The target is the putative regulatory protein Pmob_0099 from Petrotogaceae, possibly just one domain of it: MYGLINIGFGNIVVGDRVIAIVSPTSQPLKRLKEIAEQQGKLLEVNHGRKTRAFIITDSGHVIASAIQPETITNRFLQNYYDIEKVLDKIRKEVL

The starting antibody Fv, numbered sequentially along each chain (H: marks heavy, L: light, and target residues have no prefix): VH: EVQLQQSGTVLARPGASVKMSCEASGYSFTNSVSHWVKQRPGQGLEWIGAIIIRIGAPSYIQKFKGKAKLTAVTSTTSVYMELSSLTNEDSAVYYCTLFDIITGLHYWGQGTLVTVSA VL: EIVLTQSPVTLSVTPGDSVSLSCRASRDIDEYLHWFQQTSHESPRLLIKYADTLVSGIPSRFSGSGSGTDFTLSINSVETEDFGMYFCQQVNNLPLTFGGGTKLEIK

The two are predicted to dock like this:
Amino acid sequence: MYGLINIGFGNIVVGDRVIAIVSPTSQPLKRLKEIAEQQGKLLEVNHGRKTRAFIITDSGHVIASAIQPETITNRFLQNYYDIEKVLDKIRKEVL
Amino acid sequence: EVQLQQSGTVLARPGASVKMSCEASGYSFTNSVSHWVKQRPGQGLEWIGAIIIRIGAPSYIQKFKGKAKLTAVTSTTSVYMELSSLTNEDSAVYYCTLFDIITGLHYWGQGTLVTVSA
Amino acid sequence: EIVLTQSPVTLSVTPGDSVSLSCRASRDIDEYLHWFQQTSHESPRLLIKYADTLVSGIPSRFSGSGSGTDFTLSINSVETEDFGMYFCQQVNNLPLTFGGGTKLEIK
């Protein structure tokens, strides 16, 4: 549905496995990062730069990215439209 | 069939905030993107932004960043838009829409009229 | 931000006339343009998606054409229910944008 999403530095996440994109500024989010780290599910793909977003997956992984949350959201939305364009062509051919 | 029911008319004073709702009925709400559109009386359509419902992730046109806030609640199949620091220029009809990528169908709510007056 | 310029602003016609409405994009948007109709006191409805695809349930007198930057909505033999506002919308790039609209009115 959302395909593959670039999350910075050539790293890719499966968009359909993402359940949240959040800003790193709150105390509950620090706890979520800590829990994921304890479970071996914290992935840091910020390459030493300031974390701008946490991407939460349905597997419980927490991915720290240097990309702003809205930028990642726009990539989801663009993929969503690109996929619908393909689906629309397929619907026309089947009919 | 998806139907979108928007909350009722809002009368507000300048400087206030308003939160309006859009409740969906039907299947596949969480797999959809909700778009919001402004229309001032006798004028054209203005895209405000969109929210990816499953993720709760919004995106806005620059003009509405800091003015509009979109949120989604999947348990009630609802999307909300909050407008802050209201002025007379915010007096408009606000439409919620829902696009279902699987079916390719577009749904429009009936609109919420917001009137801002001193 | 992609700007859509619709012309004419107002088009006065008699029922039975055939008309064409123009939408021009500030840059290439391929075929990714929708056309909407809005009659008084109602929500807009989608007529044509992706420049030329007629939406199910829309009368066949409506058609769309164009690609790149120049797009046309055609109404063959205007009926009285067709009077109202027509908007184009590009869906090629975020932010999504609308044209300013064309008013189709009775002469």

All structures and binding effects here come from computation rather than experiment.

Problem: H:Ser32 grazes the target's Tyr80, and H:Pro58 grazes Glu70 and Thr73. Does H:Ser32Trp with H:Pro58Tyr weaken binding?

Solution: Yes, it is predicted to. Neither ring finds a firm contact, and the backbones of H:Asn31 and H:Ile101 lose hydrogen bonds to Tyr80. The added bulk may disturb the loops.

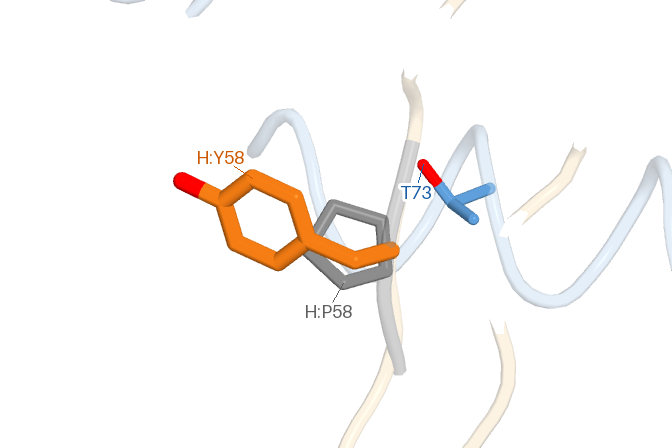
H:Pro58Tyr beside Thr73, with the old side chain gray, the new one orange and the target blue. These views use one predicted model apiece and draw its polar contacts as dashes; the description keeps to bonds found in a majority of the models.

Problem: In CDR-H2, H:Arg54 rests against Tyr2 and Asp16 and hydrogen-bonds to the backbone of Gly15 and Val18, while H:Ala57 touches Thr73. Would H:Arg54Lys with H:Ala57His be a step backward?

Solution: Yes, predicted binding worsens. Histidine meets Ile21, Pro69 and Glu70 and hydrogen-bonds to Thr73, but lysine holds only the Asp16 backbone. Its amine probably cannot replace arginine's broad array of hydrogen-bond donors.

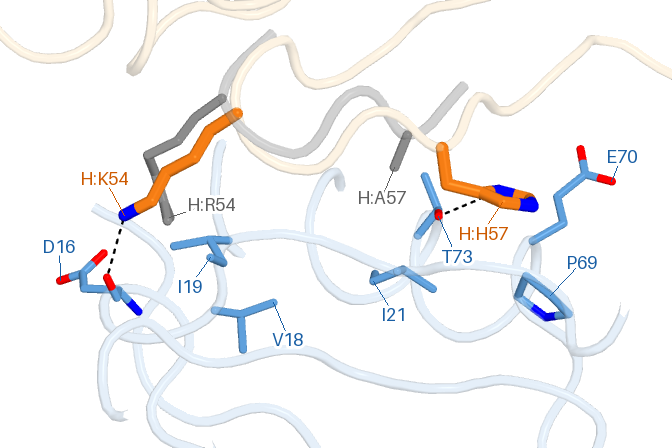
H:Arg54Lys and H:Ala57His with Asp16, Val18, Ile21 and Thr73.

Problem: H:Ile52 sits against Tyr2, Thr73, Phe76 and Leu77. L:Tyr32 touches Lys85, and L:Tyr50 lies along Glu84, Lys85 and Asp88, hydrogen-bonding to Glu84. Does a design with H:Ile52Gln, L:Tyr32Trp and L:Tyr50Asn gain or lose affinity?

Solution: It loses a great deal of predicted affinity. The complex cannot be modelled reliably, so contacts cannot explain the loss.

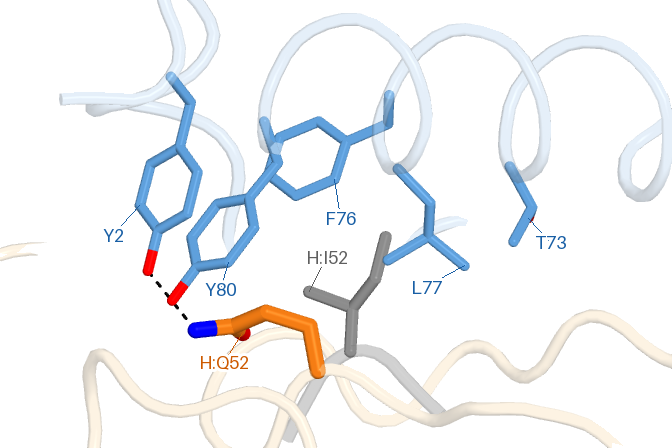
H:Ile52Gln among Tyr2, Thr73, Phe76 and Leu77.

Problem: In CDR-H3, H:Phe99 leans on Tyr80 and Glu84, its backbone hydrogen-bonding to Tyr80. In CDR-L3, L:Leu96 just reaches Tyr81. If we make H:Phe99Glu and L:Leu96Phe, do we lose affinity?

Solution: No, we are predicted to gain it, and both mutations enter the working design. Glutamate packs against and hydrogen-bonds to Tyr80 and Tyr81, while phenylalanine presses on Tyr81. An acceptor plausibly suits these tyrosines, though either mutation could be responsible.

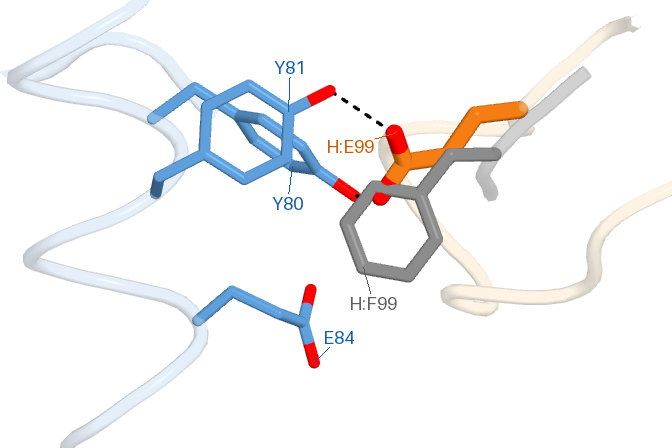
H:Phe99Glu beside Tyr80, Tyr81 and Glu84.

Problem: H:Ile52 spans Tyr2, Thr73, Phe76 and Leu77, and H:Arg54 grips the backbone of Gly15 and Val18. Is H:Ile52Val with H:Arg54Phe an improvement or a regression?

Solution: A large predicted regression. Valine reaches only Leu77, and phenylalanine settles on Tyr2 and Phe76 without arginine's hydrogen bonds. Both losses may matter.

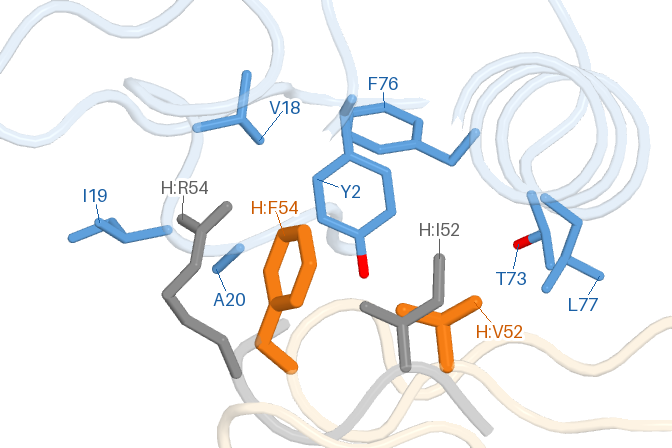
H:Ile52Val and H:Arg54Phe with Tyr2, Val18, Phe76 and Leu77.

Problem: H:Pro58 brushes Glu70 and Thr73, while L:Leu94 in CDR-L3 rests on Asn74 and Leu77. Does binding get worse or better with H:Pro58Ala and L:Leu94Phe?

Solution: Most likely neither, by the prediction, so the working design stays. Both new residues touch the target only lightly, though H:Ser59 gains a hydrogen bond to Glu70 that may offset the lost packing.

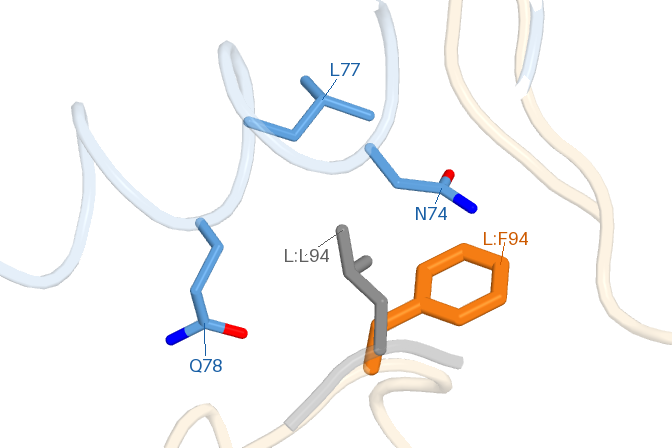
L:Leu94Phe near Asn74, Leu77 and Gln78.

Problem: H:Ile101 in CDR-H3 contacts Tyr2 and Tyr80, and L:Thr53 in CDR-L2 skims Asp88 and Lys92. Does H:Ile101Thr with L:Thr53Val weaken binding?

Solution: No, it strengthens predicted binding, and both mutations are kept. Threonine stays on Tyr80 and makes a backbone-to-backbone hydrogen bond with Met1, while valine packs against Asp88 and Lys89. New salt bridges join L:Asp30 to Lys85 and L:Glu31 to Lys89, suggesting a better fit along this charged helix.

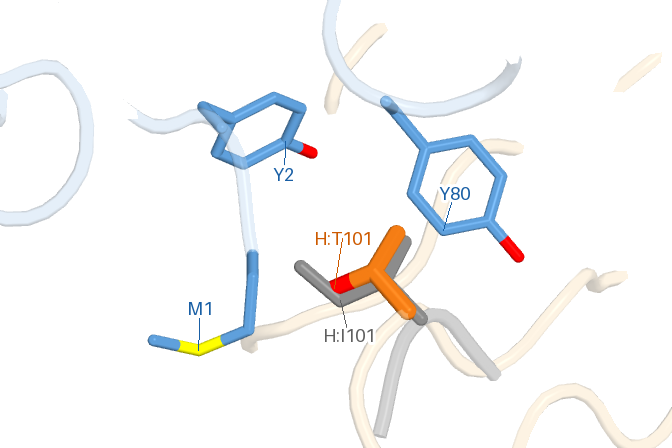
H:Ile101Thr with Met1, Tyr2 and Tyr80.

Problem: H:Ser28 in CDR-H1 has no lasting target contact, while H:Arg54 touches Asp16 and bonds to the Val18 backbone. Would H:Ser28Thr with H:Arg54Phe be a step backward?

Solution: Yes, modelled binding worsens sharply. Threonine also stays clear of the target, and phenylalanine contacts only Ile19. Losing arginine's hydrogen bonding is the likelier cause.

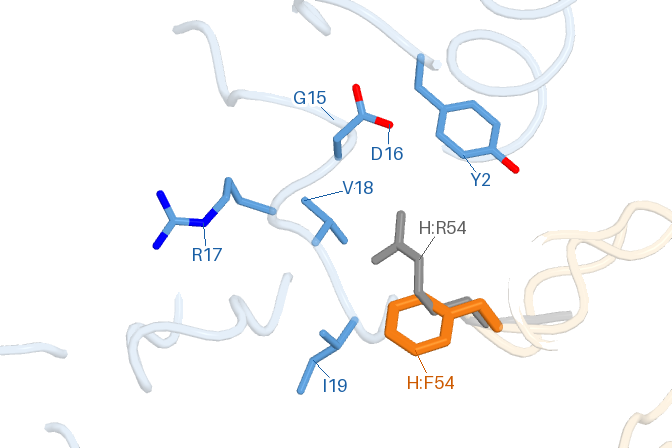
H:Arg54Phe beside Tyr2 and the stretch from Gly15 to Ile19.

Problem: H:Thr101 engages Met1 and Tyr80, and L:Leu94 touches Asn74 and Leu77. L:Tyr32 in CDR-L1 lies against Tyr81, Asp82 and Lys85, hydrogen-bonding to Asp82. Does combining H:Thr101Leu, L:Tyr32Trp and L:Leu94Asn gain or lose affinity?

Solution: Predicted affinity drops steeply. Leucine covers Met1, Tyr2 and Tyr80 without the backbone bond, tryptophan contacts Lys85 and Lys89, and asparagine hydrogen-bonds to Asn74 and Gln78. The Asp82 bond and the salt bridges from L:Asp30 and L:Glu31 disappear, probably outweighing any gains.

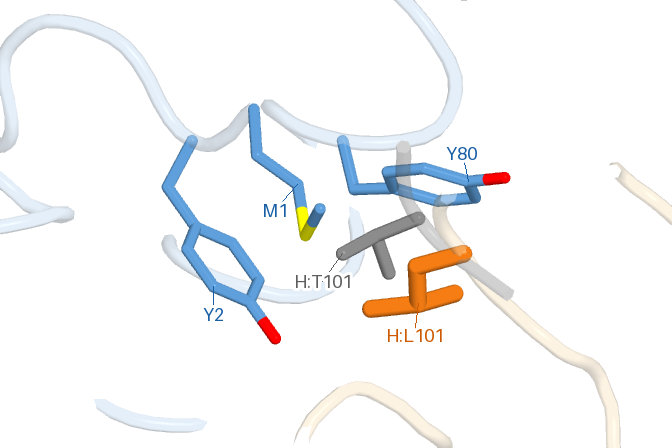
H:Thr101Leu with Met1, Tyr2 and Tyr80.

Problem: H:Arg54 holds Asp16 and Val18, and H:Ile55 nestles among Val18, Ala20, Ile21 and Phe76. If we make H:Arg54Tyr and H:Ile55Asp, do we lose affinity?

Solution: Yes, computed affinity falls heavily. No dependable binding geometry emerges, so we can only suspect that the greasy patch rejects a charge and that arginine is missed.

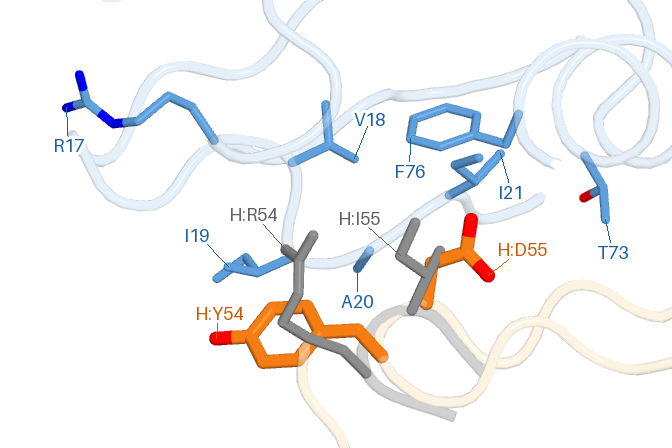
H:Arg54Tyr and H:Ile55Asp laid onto the working design's pose, near Val18, Ala20, Ile21 and Phe76.

Problem: H:Ile52 covers Thr73, Phe76 and Leu77, next to H:Ile55 on Val18, Ala20, Ile21 and Phe76. Is H:Ile52Arg with H:Ile55Glu an improvement or a regression?

Solution: A severe predicted regression. Arginine bonds to Tyr2 and touches Phe76, while glutamate retains Ala20 and Ile21 and adds a backbone bond to Ile21. These bonds probably cannot repay the cost of putting charges on a nonpolar surface.

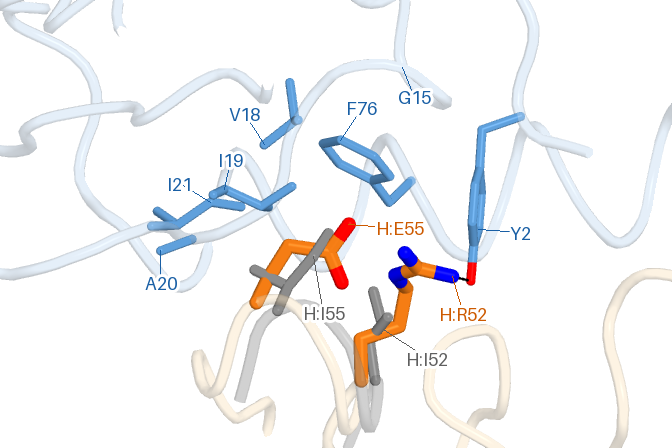
H:Ile52Arg and H:Ile55Glu with Tyr2, Ala20, Ile21 and Phe76.

Problem: H:Ala57 sits on Thr73, and L:Leu94 on Asn74 and Leu77. Does binding get worse or better with H:Ala57Gly and L:Leu94Phe?

Solution: Neither is expected, and the mutations are not kept. Glycine only grazes Thr73 and phenylalanine retains just Asn74, but new packing of H:Ile55 against Ile19 and H:Ser59 against Glu70 may compensate.

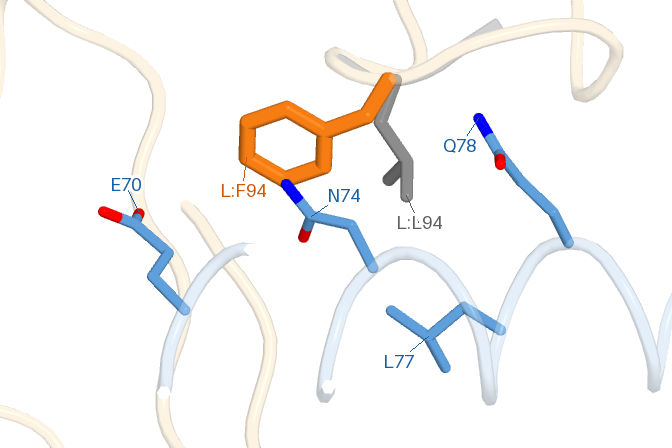
L:Leu94Phe with Glu70, Asn74, Leu77 and Gln78.

Problem: H:Arg54 contacts Asp16 and Val18. Framework residue L:Lys49 forms salt bridges with Glu84 and Asp88, as L:Asp52 does with Lys89. Do H:Arg54His, L:Lys49Arg and L:Asp52Glu weaken binding?

Solution: Yes, in the prediction they do. Histidine merely brushes the target, arginine bridges only to Asp88, and glutamate gives up Lys89. Each loses a polar interaction, so all three may contribute.

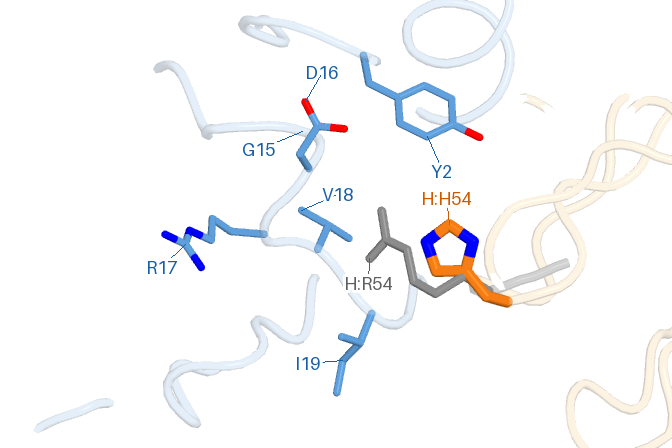
H:Arg54His near Tyr2, Asp16, Val18 and Ile19.

Problem: H:Pro58 skims Glu70 and Thr73, while H:Thr101 bonds to the Met1 backbone and touches Tyr80. Would H:Pro58Thr with H:Thr101Leu be a step backward?

Solution: Yes, a large one for predicted binding. H:Thr58 touches as lightly as proline. Leucine again packs against Met1, Tyr2 and Tyr80 without the backbone bond, and L:Tyr50 loses its bond to Tyr81. Leucine, now in two much poorer designs, is the likelier culprit, perhaps through its shape.

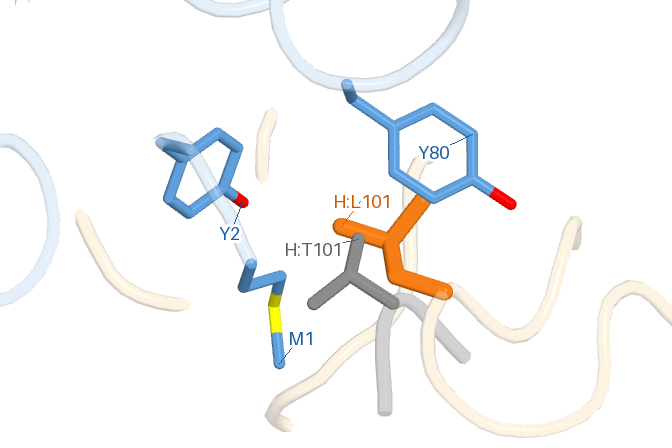
H:Thr101Leu beside Met1, Tyr2 and Tyr80.

Problem: H:Asp100 hardly reaches Tyr80, and L:Leu94 rests on Asn74 and Leu77. Does a design with H:Asp100Gly and L:Leu94Phe gain or lose affinity?

Solution: It loses heavily in computed affinity. Phenylalanine keeps leucine's partners, but glycine has no stable contact and H:Thr101 lets go of Met1 and Tyr80. Since L:Leu94Phe appeared in two neutral designs, the aspartate probably matters, perhaps by shaping CDR-H3.

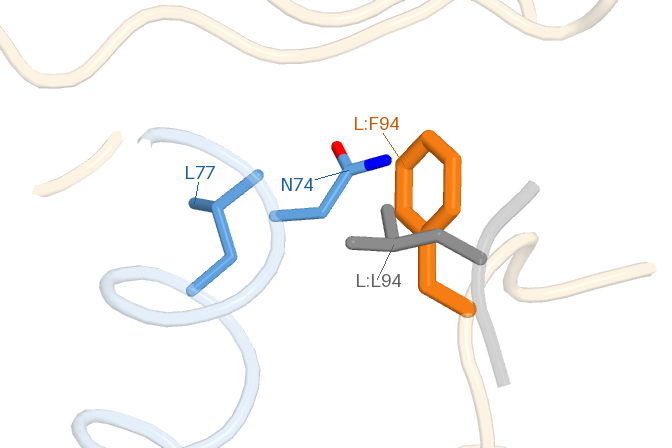
L:Leu94Phe beside Asn74 and Leu77.

Problem: H:Ala57 contacts Thr73, H:Pro58 brushes Glu70 and Thr73, and L:Phe96 presses on Tyr81. If we make H:Ala57Gly, H:Pro58Thr and L:Phe96Leu, do we lose affinity?

Solution: No, we gain predicted affinity, and all three are kept. The restored leucine packs against Tyr81. H:Gly57 and H:Thr58 touch little themselves, but H:Ile55 gains contact with Ile19 and a backbone-to-backbone hydrogen bond with Ile21. A more pliable CDR-H2 may settle better against that strand.

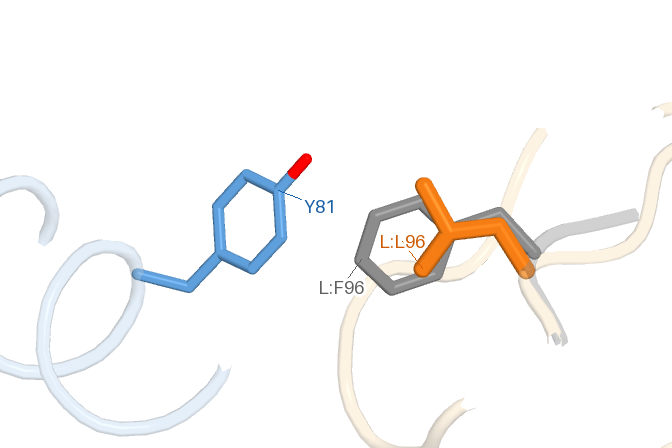
L:Phe96Leu beside Tyr81.

This last design is the best overall and is predicted to bind far better than the start. It carries H:Ala57Gly, H:Pro58Thr, H:Phe99Glu, H:Ile101Thr and L:Thr53Val: VH: EVQLQQSGTVLARPGASVKMSCEASGYSFTNSVSHWVKQRPGQGLEWIGAIIIRIGGTSYIQKFKGKAKLTAVTSTTSVYMELSSLTNEDSAVYYCTLEDTITGLHYWGQGTLVTVSA VL: EIVLTQSPVTLSVTPGDSVSLSCRASRDIDEYLHWFQQTSHESPRLLIKYADVLVSGIPSRFSGSGSGTDFTLSINSVETEDFGMYFCQQVNNLPLTFGGGTKLEIK

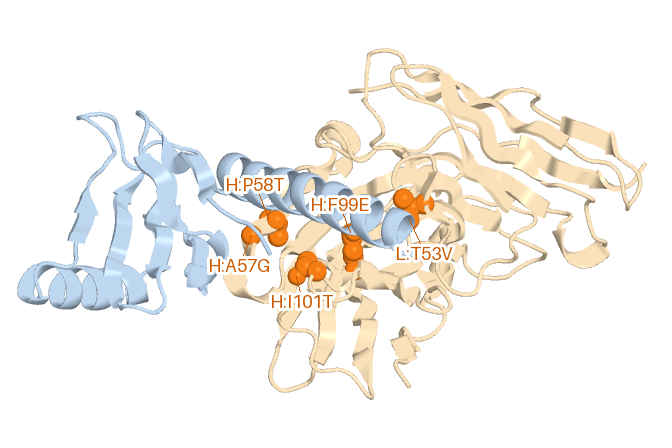
The final complex, with the target pale blue, the binder pale orange and side chains that differ from the start as orange spheres.

So what does this target want? In CDR-H2, the predictions favor isoleucines at H:52 and H:55 to cover the nonpolar surface formed by Val18 to Ile21, Phe76 and Leu77. They favor arginine at H:54 to hydrogen-bond with the target backbone, as every design replacing it fared worse. H:Gly57 with H:Thr58 appears to help this loop fit.

Around Tyr80 and Tyr81, they favor a hydrogen-bond acceptor in H:Glu99 and a small polar residue in H:Thr101, with H:Asp100 left in place. The light chain follows the charged helix, packing through L:Tyr32, L:Tyr50 and L:Val53 and pairing charges through L:Asp30, L:Glu31, L:Lys49 and L:Asp52. L:94 and L:96 seem to accept either leucine or phenylalanine.

Because mutations always came in groups, these individual preferences are inferences. Together, the predictions argue against charges at H:52 and H:55, glycine at H:100, leucine at H:101 and tryptophan at L:32, and against pairing bulky rings at H:32 and H:58.